# Minibinder mutations against a nucleotidyltransferase domain-containing protein

The target is a nucleotidyltransferase domain-containing protein from Chloroflexota.

Target sequence: MKAMALPRQTRARPRGFPPVAKTLPPAIERLVSELKPEKIILFGSYAYGEPTPDSDVDLLIVMRTRAKAIERYVAVSNILYPRDFPVDIIVKTPKEIKDAARKKSNFFLREIMAKGKVLYERPR

Starting binder: SLEEEIKRQKQEFKRLLREMREEASPLIQIFIDLLLKTDSIKRMALILDDMRRAAEGNVKPMEEFIRAKFYFKYMLRKIRKAKRQ

In silico complex, binder last:
């Protein structure tokens, strides 16, 4: 089993928590087991920035679902409870990612997909 | 020059904010308008702090805040890179 390749930034620790490198892999494993996502992507300070003690872990979860946005958030939030790190959660479907890529310019999602650190991708 | 690059990066940040404003919730539009009116990076950071507080507990506004914060951090990274050159 290959160890999860994490950015150096995850060696940093949020205020009141262990280093993200210790807490993030088990959280990803729970998310994968419960949600069966297509992809989980780390972005923001812990992926390629300079995290501070007050920085949140930024996660994009790509999964197939008919659930509305609030139901997606609640599902992810429940799986991550109790929090082992402060987290910002965005959940999108593959269709929403594809539609965003087709728009004139959706720099946010395109940059995350291009430069974010893929922590999990479903095997084909 | 460095000053010209900083101005260019602020303009790009504001362009991205205008783009997201088109589909943003009314609450977030208010904060975007405040961000568009300032040229101070320090003031922008304070507005984003208030924006986060207002968005908490609301899924769509919170996602929109995360997007605005992403654009701001992207601008800061570009400015920082330019300072090293």
């Amino acid at each position: 089993m290959k160890a999860m390749a994490l950015p150096r930034q995850t060696r940093a620790r949020p205020r009141g928590f262990p280093p993200v490198a210790k807490t993030l892999p088990p959280a990803i494993e729970r998310l994968v087991s419960e949600l069966k996502p297509e992809k989980i992507i780390l972005f923001g300070s812990y992926a390629y920035g300079e995290p501070t003690p007050d920085s949140d872990v930024d996660l994009l979860i790509v999964m197939r679902t008919r659930a509305k946005a609030i139901e997606r958030y609640v599902a992810v939030s429940n799986i991550l409870y109790p929090r082992d790190f402060p987290v910002d959660i965005i959940v999108k479907t593959p269709k929403e990612i594809k539609d965003a890529a087709r728009k004139k310019s959706n720099f946010f999602l395109r940059e995350i997909m291009a430069k974010g650190k893929v922590l999990y991708e479903r095997p084909r | 020059s460095l000053e010209e690059e900083i101005k260019r990066q602020k303009q790009e940040f504001k362009r991205l904010l205008r783009e997201m404003r088109e589909e943003a919730s009314p609450l977030i539009q208010i904060f975007i308008d405040l961000l568009l009116k300032t040229d101070s990076i320090k003031r922008m950071a304070l507005i984003l702090d208030d924006m986060r507080r207002a968005a908490e507990g609301n899924v769509k506004p919170m996602e929109e805040f995360i997007r605005a914060k992403f654009y701001f951090k992207y601008m800061l990274r570009k400015i920082r890179k330019a300072k090293r050159q």

All structures and outcomes here are computed predictions, with no experimental confirmation.

## Candidate 1: D49A

At first pass, D49A seems to help predicted binding. Neither the aspartate nor the alanine, in binder helix 3, makes lasting contact with the target, though binder E63 now rests against target I90. Removing a negative charge may ease the approach to the target's acidic D56 and D88, which nearby binder R52 engages, but the contacts do not establish this. D49A is carried forward.

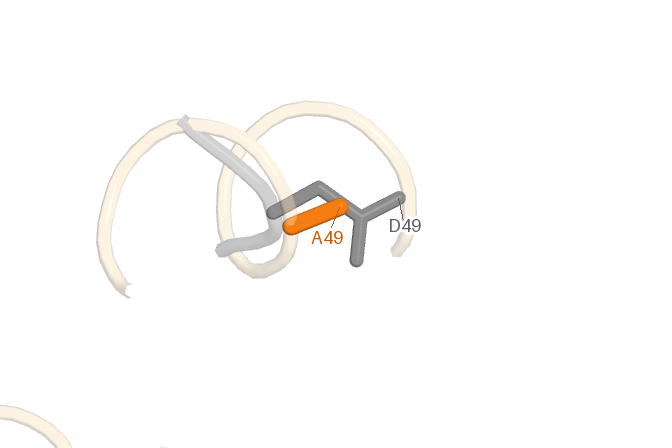
Close-up of D49A, with the old side chain gray and the new one orange; target residues, blue in these close-ups, are too distant to appear here. The close-ups each come from a single predicted structure, whose polar contacts are dashed; the text counts only contacts that most of the models share.

## Candidate 2: R52K/K69H/Y71L

Per the model, R52K/K69H/Y71L probably lowers affinity sharply, and no reliable complex emerges. In the running best, binder R52 forms salt bridges with target D56 and D88, and binder K69 with target D58 and D88. Binder Y71 lies against target F107 and F108. Lysine has less reach than arginine, histidine is mostly uncharged, and leucine lacks a ring, so any of the changes could be responsible. The set is dropped.

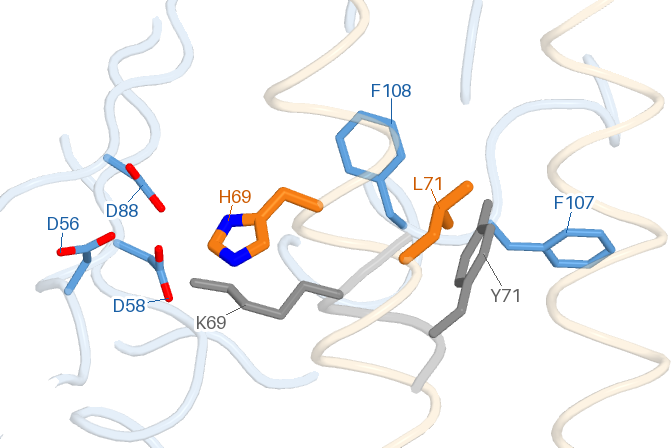
K69H and Y71L with target D56, D58, D88, F107 and F108.

## Candidate 3: G57D/R67Q

Built from the running best, G57D/R67Q is predicted to be the weaker binder. Binder position 57 is in a loop and stays off the target either way. In binder helix 4, Q67 meets target F108 as R67 did, but neighboring I66 loses that ring. Both mutations make the binder more negative, which may suit an acidic site poorly, and replacing glycine could strain the loop. Neither is kept.

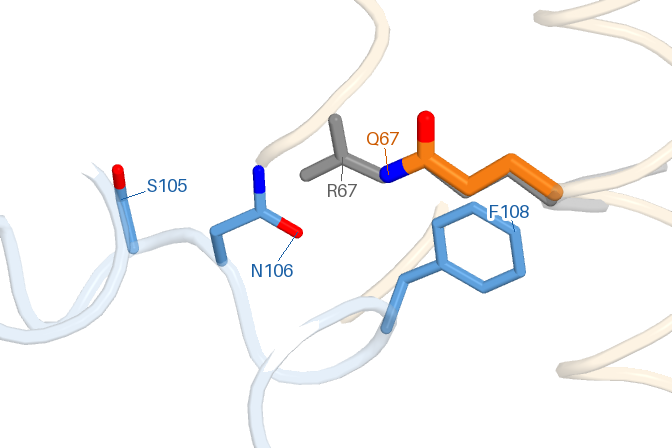
R67Q with target S105, N106 and F108.

## Candidate 4: E19G/R67L/R80K

E19G/R67L/R80K likely binds far more loosely than the running best, and the model cannot place it with confidence. Before mutation, binder E19 touches target S105, binder R67 leans on target F108, and binder R80 only grazes target E50. Glycine removes a side chain and tends to destabilize helices, while leucine gives up arginine's length and charge. Their shares of the loss are unknown, and the candidate is discarded.

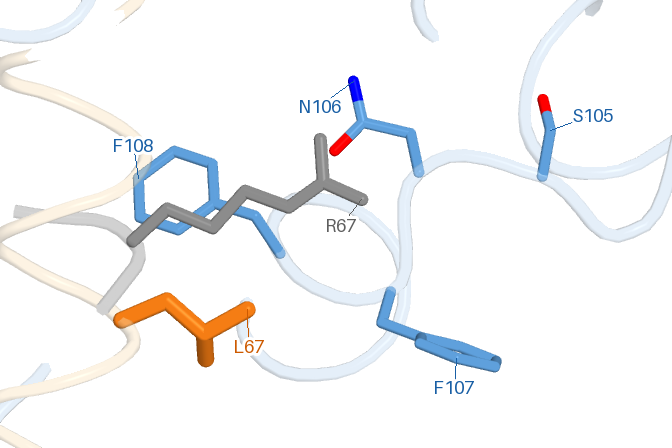
R67L with target S105, N106, F107 and F108.

## Candidate 5: E19L

The E19L form of the binder is predicted to grip the target much less tightly. E19, in helix 1, touches target S105, whereas the leucine has no lasting partner. Binder F70 also shifts, gaining target F107 but losing F43 and I112. In this background, the mutation appears to unseat an aromatic anchor on another helix. The running best is unchanged.

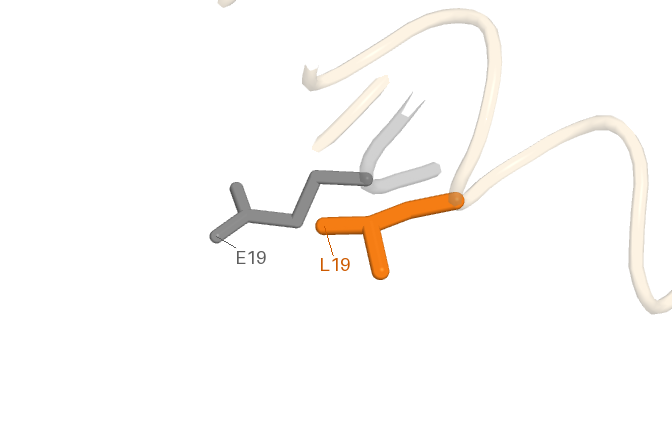
E19L, with the old binder laid onto the new pose and no target residue near enough to draw.

## Candidate 6: L16I/F70M/Y74K

A first look at L16I/F70M/Y74K suggests it badly hurts predicted binding, with no dependable pose. In the running best, binder L16 and Y74 both contact target F107, while binder F70 sits among target F43, F108, E111 and I112. The mutations take two rings away from a largely hydrophobic patch and add a β-branched residue to helix 1. Poorer packing is a plausible cause, though it cannot be tied to one position. None is retained.

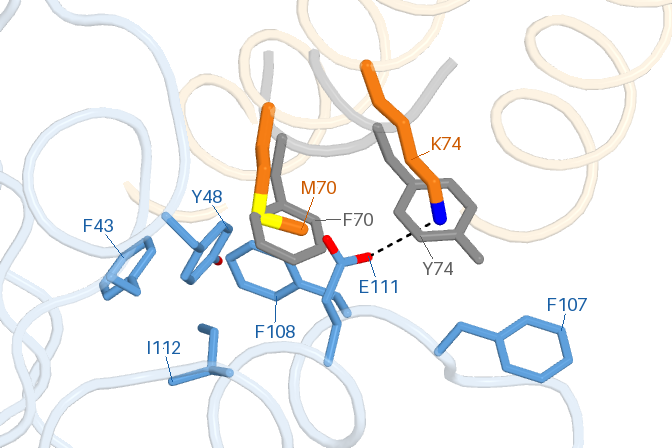
F70M and Y74K with target F43, Y48, F107, F108, E111 and I112.

## Candidate 7: L16H/E19L/M20F

According to the model, L16H/E19L/M20F probably boosts affinity. Binder H16 takes over leucine's contact with target F107, and L19 touches target S105 as the glutamate did. Position 20 stays off the target. The gains appear elsewhere: binder E23 hydrogen-bonds to target S105, and binder R67 bonds to the S105 backbone and meets target N106.

E19L alone was strongly unfavorable, so its effect evidently depends on its neighbors. H16, F20 or both may reseat helix 1 against this target loop. All three mutations enter the running best.

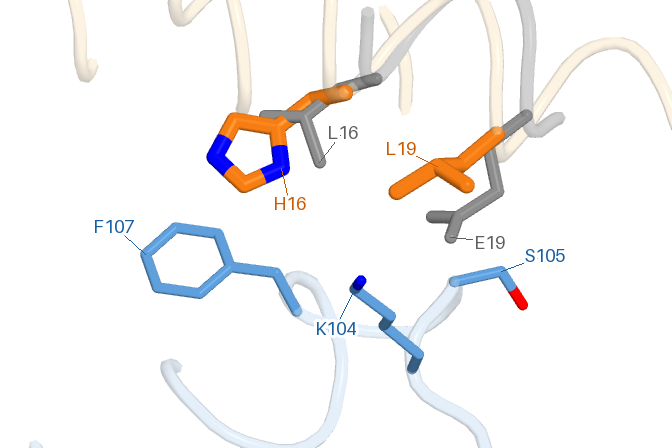
E19L and L16H with target K104, S105 and F107.

## Candidate 8: Q11R/K37A

Q11R/K37A is predicted to bind neither more strongly nor more weakly than the running best. Binder position 11, in helix 1, and position 37, in helix 2, have no persistent target partner before or after. One mutation adds a positive charge and the other removes one, so little change is unsurprising. The pair is not adopted.

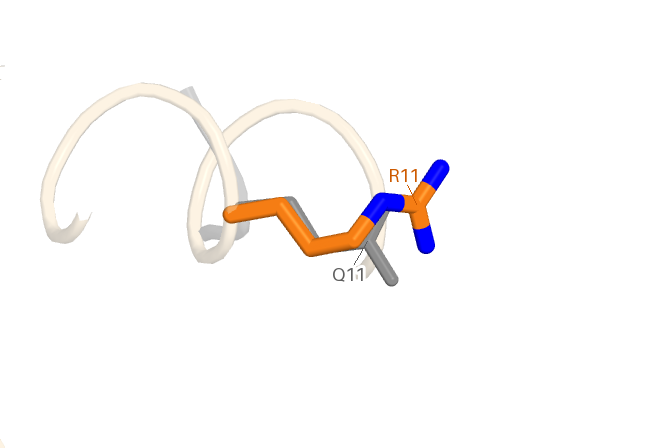
Q11R, with no target residue close enough to show.

## Candidate 9: Y71R/Y74F

Y71R/Y74F is likely a far looser binder, and its modelled placement is unreliable. In the running best, binder Y71 lies against target F107 and F108 and hydrogen-bonds to the backbone of target S105. Binder Y74 also contacts F107. Arginine puts a flexible, charged chain where a ring fitted, while phenylalanine removes only a hydroxyl. Y71R is the larger chemical change, but it is not tested alone. Both tyrosines stay.

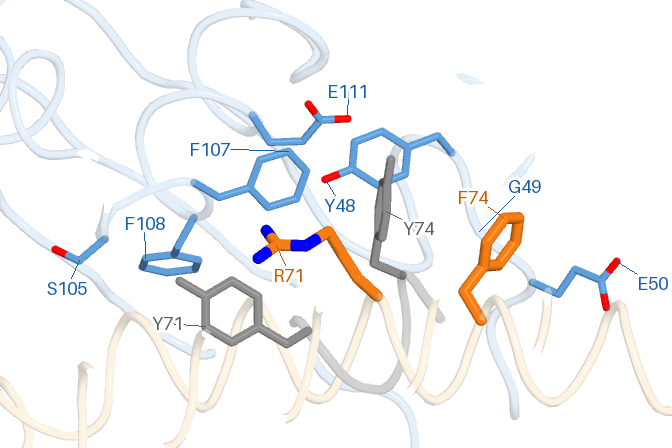
Y71R and Y74F, with the variant laid onto the earlier design's pose, beside target Y48, G49, E50, S105, F107, F108 and E111.

## Candidate 10: L19I

With L19I, the binder is expected to hold the target less tightly. Isoleucine still touches target S105, but binder R67 loses target N106 and binder Y71 loses its bond to the S105 backbone. The two side chains are isomers, which points to shape: branching closer to the backbone may change how this target loop settles against helix 4. L19 is retained.

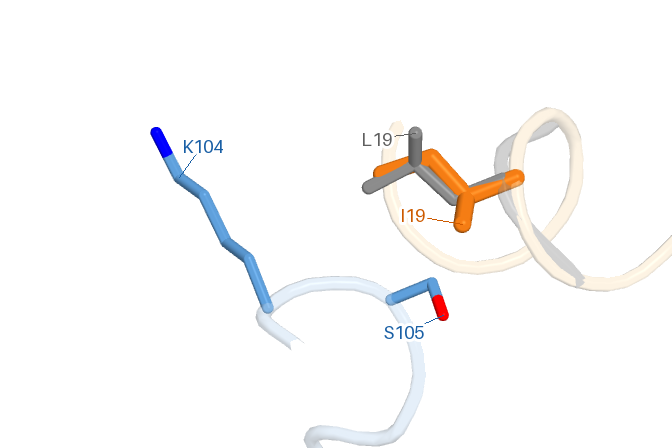
L19I with target K104 and S105.

## Candidate 11: H16F/L19E/F20L

On a quick pass, H16F/L19E/F20L seems very damaging to predicted binding, and the model finds no convincing complex. It replaces binder H16, which contacts target F107, and L19, which contacts target S105, along with the noncontacting F20. Glutamate at 19 was tolerated in the starting design, so these positions probably need to be judged as a group. The running best stands.

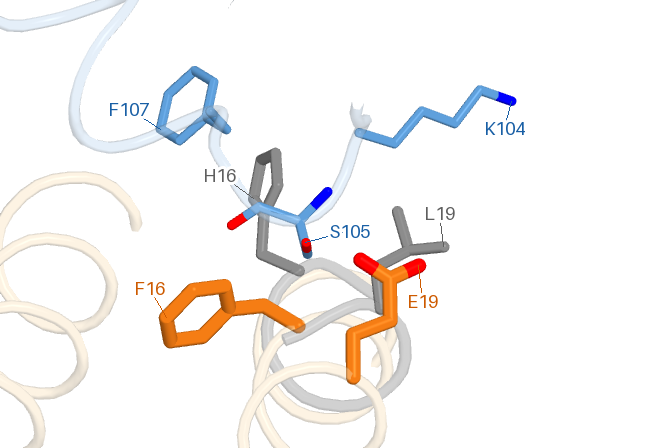
L19E and H16F with target K104, S105 and F107.

## Candidate 12: I66Y/Y74F

The model indicates that I66Y/Y74F probably weakens affinity greatly, leaving the pose uncertain. Binder I66 fits against target F43 and the strand residues D88 and I90, where a tyrosine may be too bulky. Binder Y74, beside target F107, loses its hydroxyl. Y74F has now appeared in two heavily penalized candidates, so it cannot be assumed harmless. Neither mutation is kept.

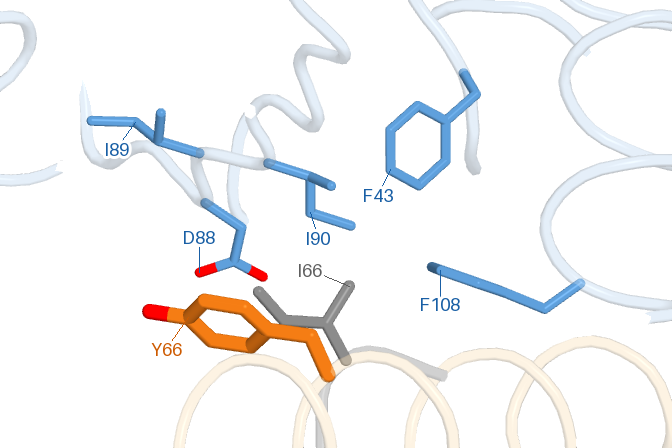
I66Y with target F43, D88, I89, I90 and F108.

## Candidate 13: Q11R/L34Q

Made from the running best, Q11R/L34Q is predicted to be the stronger binder. Neither position 11 nor position 34, in helix 2, holds a target contact before or after, although binder Y74 now also reaches target E111. The contacts offer little explanation. Q11R made no evident difference alongside K37A, which hints at L34Q or the combination without isolating either. Both are carried forward.

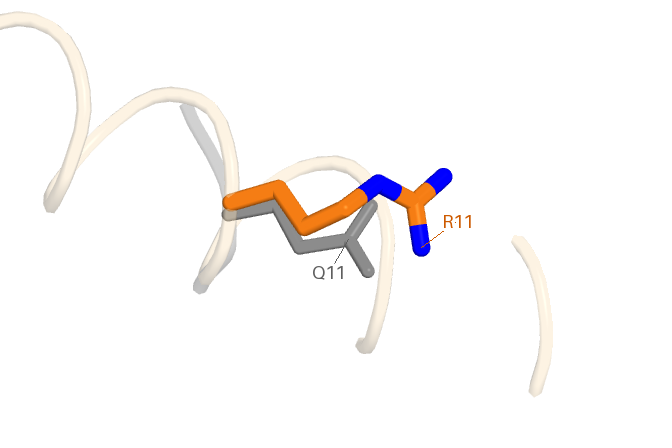
Q11R, which has no target residue near enough to be drawn.

## Candidate 14: E63Q/I66R/Y74L

E63Q/I66R/Y74L likely binds much more loosely than the running best, with no trustworthy pose. Binder E63 forms a salt bridge with target K92, which neutral glutamine cannot reproduce. Binder I66 contacts target F43, D88, I90 and F108, a mostly nonpolar setting for an arginine. Leucine at 74 removes the ring that meets target F107 and E111. Each change could cost something, and the set is dropped.

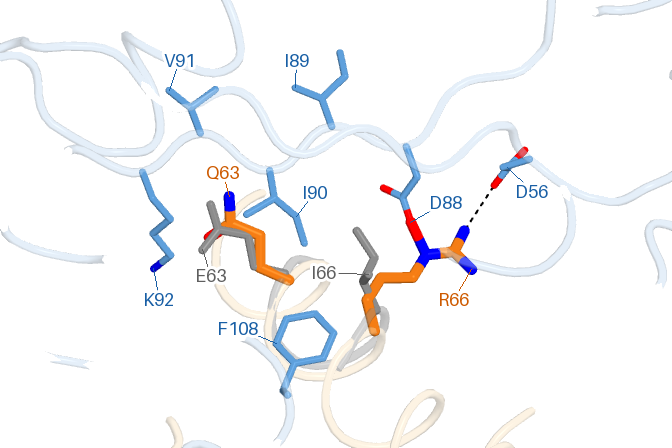
I66R and E63Q with target D56, D88, I89, I90, V91, K92 and F108.

## Candidate 15: I66M

The I66M form is modelled as gripping the target less tightly. Methionine keeps target D88 and I90 and adds I89, while binder E63 picks up I90. However, position 66 loses target F43 and F108. This single mutation suggests that hydrophobicity is not enough: isoleucine's compact, branched shape seems to span the strand and the aromatic rings better than a flexible chain does. I66 stays.

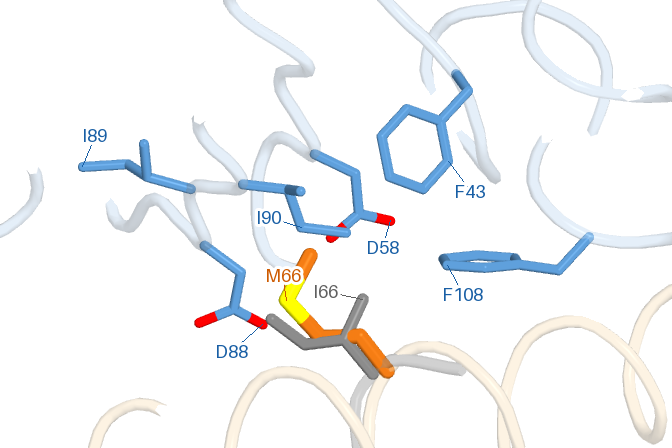
I66M with target F43, D58, D88, I89, I90 and F108.

## Candidate 16: I66K/Y74V

At first pass, I66K/Y74V seems to hurt predicted binding severely, and the binder's position becomes uncertain. Lysine at 66 might pair with target D88, but it would also bring a charge close to target F43, I90 and F108. Valine at 74 is probably too short to replace tyrosine against target F107 and E111. The candidate is set aside.

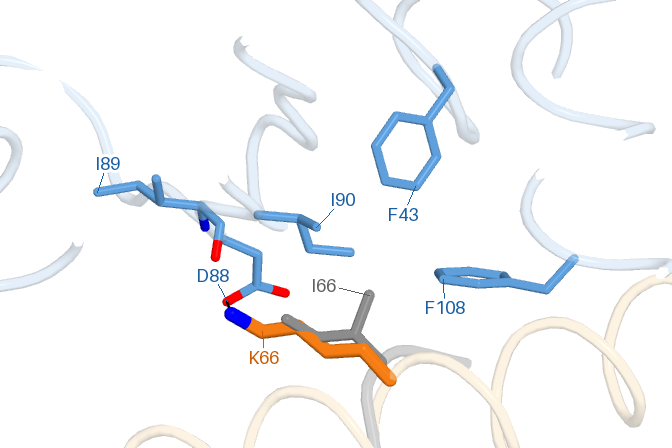
I66K with target F43, D88, I89, I90 and F108.

## Candidate 17: I66T/Y74R

Per the model, I66T/Y74R probably lowers affinity by a wide margin. The smaller, polar T66 keeps only target F43, losing D88, I90 and F108. Binder R74 still meets target F107, both it and binder R77 form salt bridges with target E111, and binder E63 gains target I90.

Meanwhile, binder R52 loses its bridge to target D88, binder F70 loses target F107, and binder Y71 loses its bond to the target S105 backbone. The new charge pairs apparently do not make up for these losses. Neither mutation is adopted.

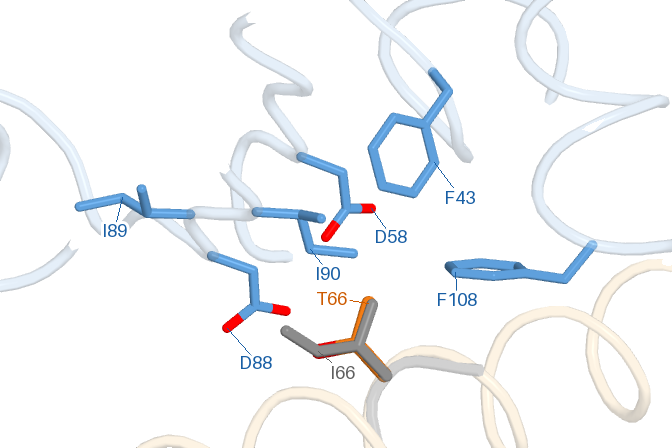
I66T with target F43, D58, D88, I89, I90 and F108.

## Candidate 18: L19I/R67Y

Compared with the running best, L19I/R67Y is predicted to be much the weaker binder. Binder L19 contacts target K104 and S105, but I19 holds neither. Binder Y67 retains target F108 without arginine's hydrogen bond to the target S105 backbone. Binder Y71 loses its bond there too, and binder F70 slips off target F43 and I112, although binder E63 gains target I90. L19I alone was milder in an earlier background, so R67Y may add to the damage. Both are discarded.

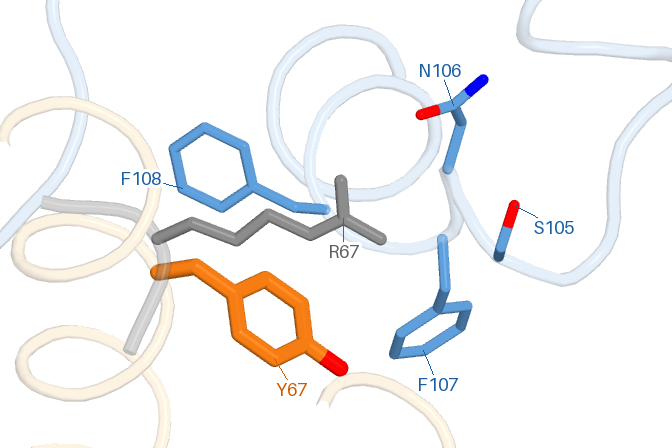
R67Y with target S105, N106, F107 and F108.

## The overall best design

Candidate 13 is the overall best, carrying Q11R/L16H/E19L/M20F/L34Q/D49A. It has a confidently modelled interface and is predicted to bind far better than the starting design.

Final binder: SLEEEIKRQKREFKRHLRLFREEASPLIQIFIDQLLKTDSIKRMALILADMRRAAEGNVKPMEEFIRAKFYFKYMLRKIRKAKRQ

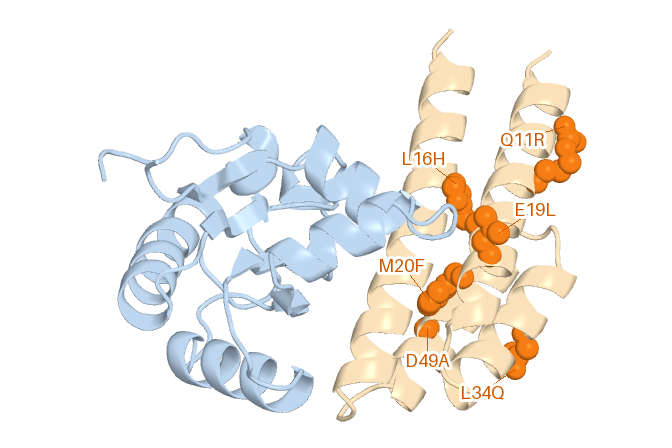
The whole final complex, with the target pale blue, the binder pale orange and side chains that differ from the start as orange spheres.

## What this target wants

The predictions favor a nonpolar and aromatic core on binder helix 4. I66 spans target F43, D88, I90 and F108, and even methionine serves less well there. F70 sits among target F43, F107, F108, E111 and I112, with Y71 and Y74 also against F107. Every candidate replacing one of these rings fares far worse, though always with other mutations present. V59, never varied, meets target A69, I70 and Y73.

Complementary charges surround that core in the favored model. Binder R52 and K69 face the target's D56, D58 and D88 cluster, binder E63 pairs with target K92, and binder R80 with target E50. Binder R77 rests against target Y48.

At the target's K104–N106 loop, the predictions favor hydrogen bonds to S105 from binder E23, R67 and Y71. They also favor H16, L19 and F20 as a set, with leucine preferred to isoleucine at 19.

The changes to avoid, on these predictions, are reshaping I66, removing the helix 4 aromatics, and giving up core packing or S105 bonds for new salt bridges. All the retained mutations lie outside helix 4, and several make no lasting target contact, so the more promising route appears to be keeping that helix intact and tuning the structure around it.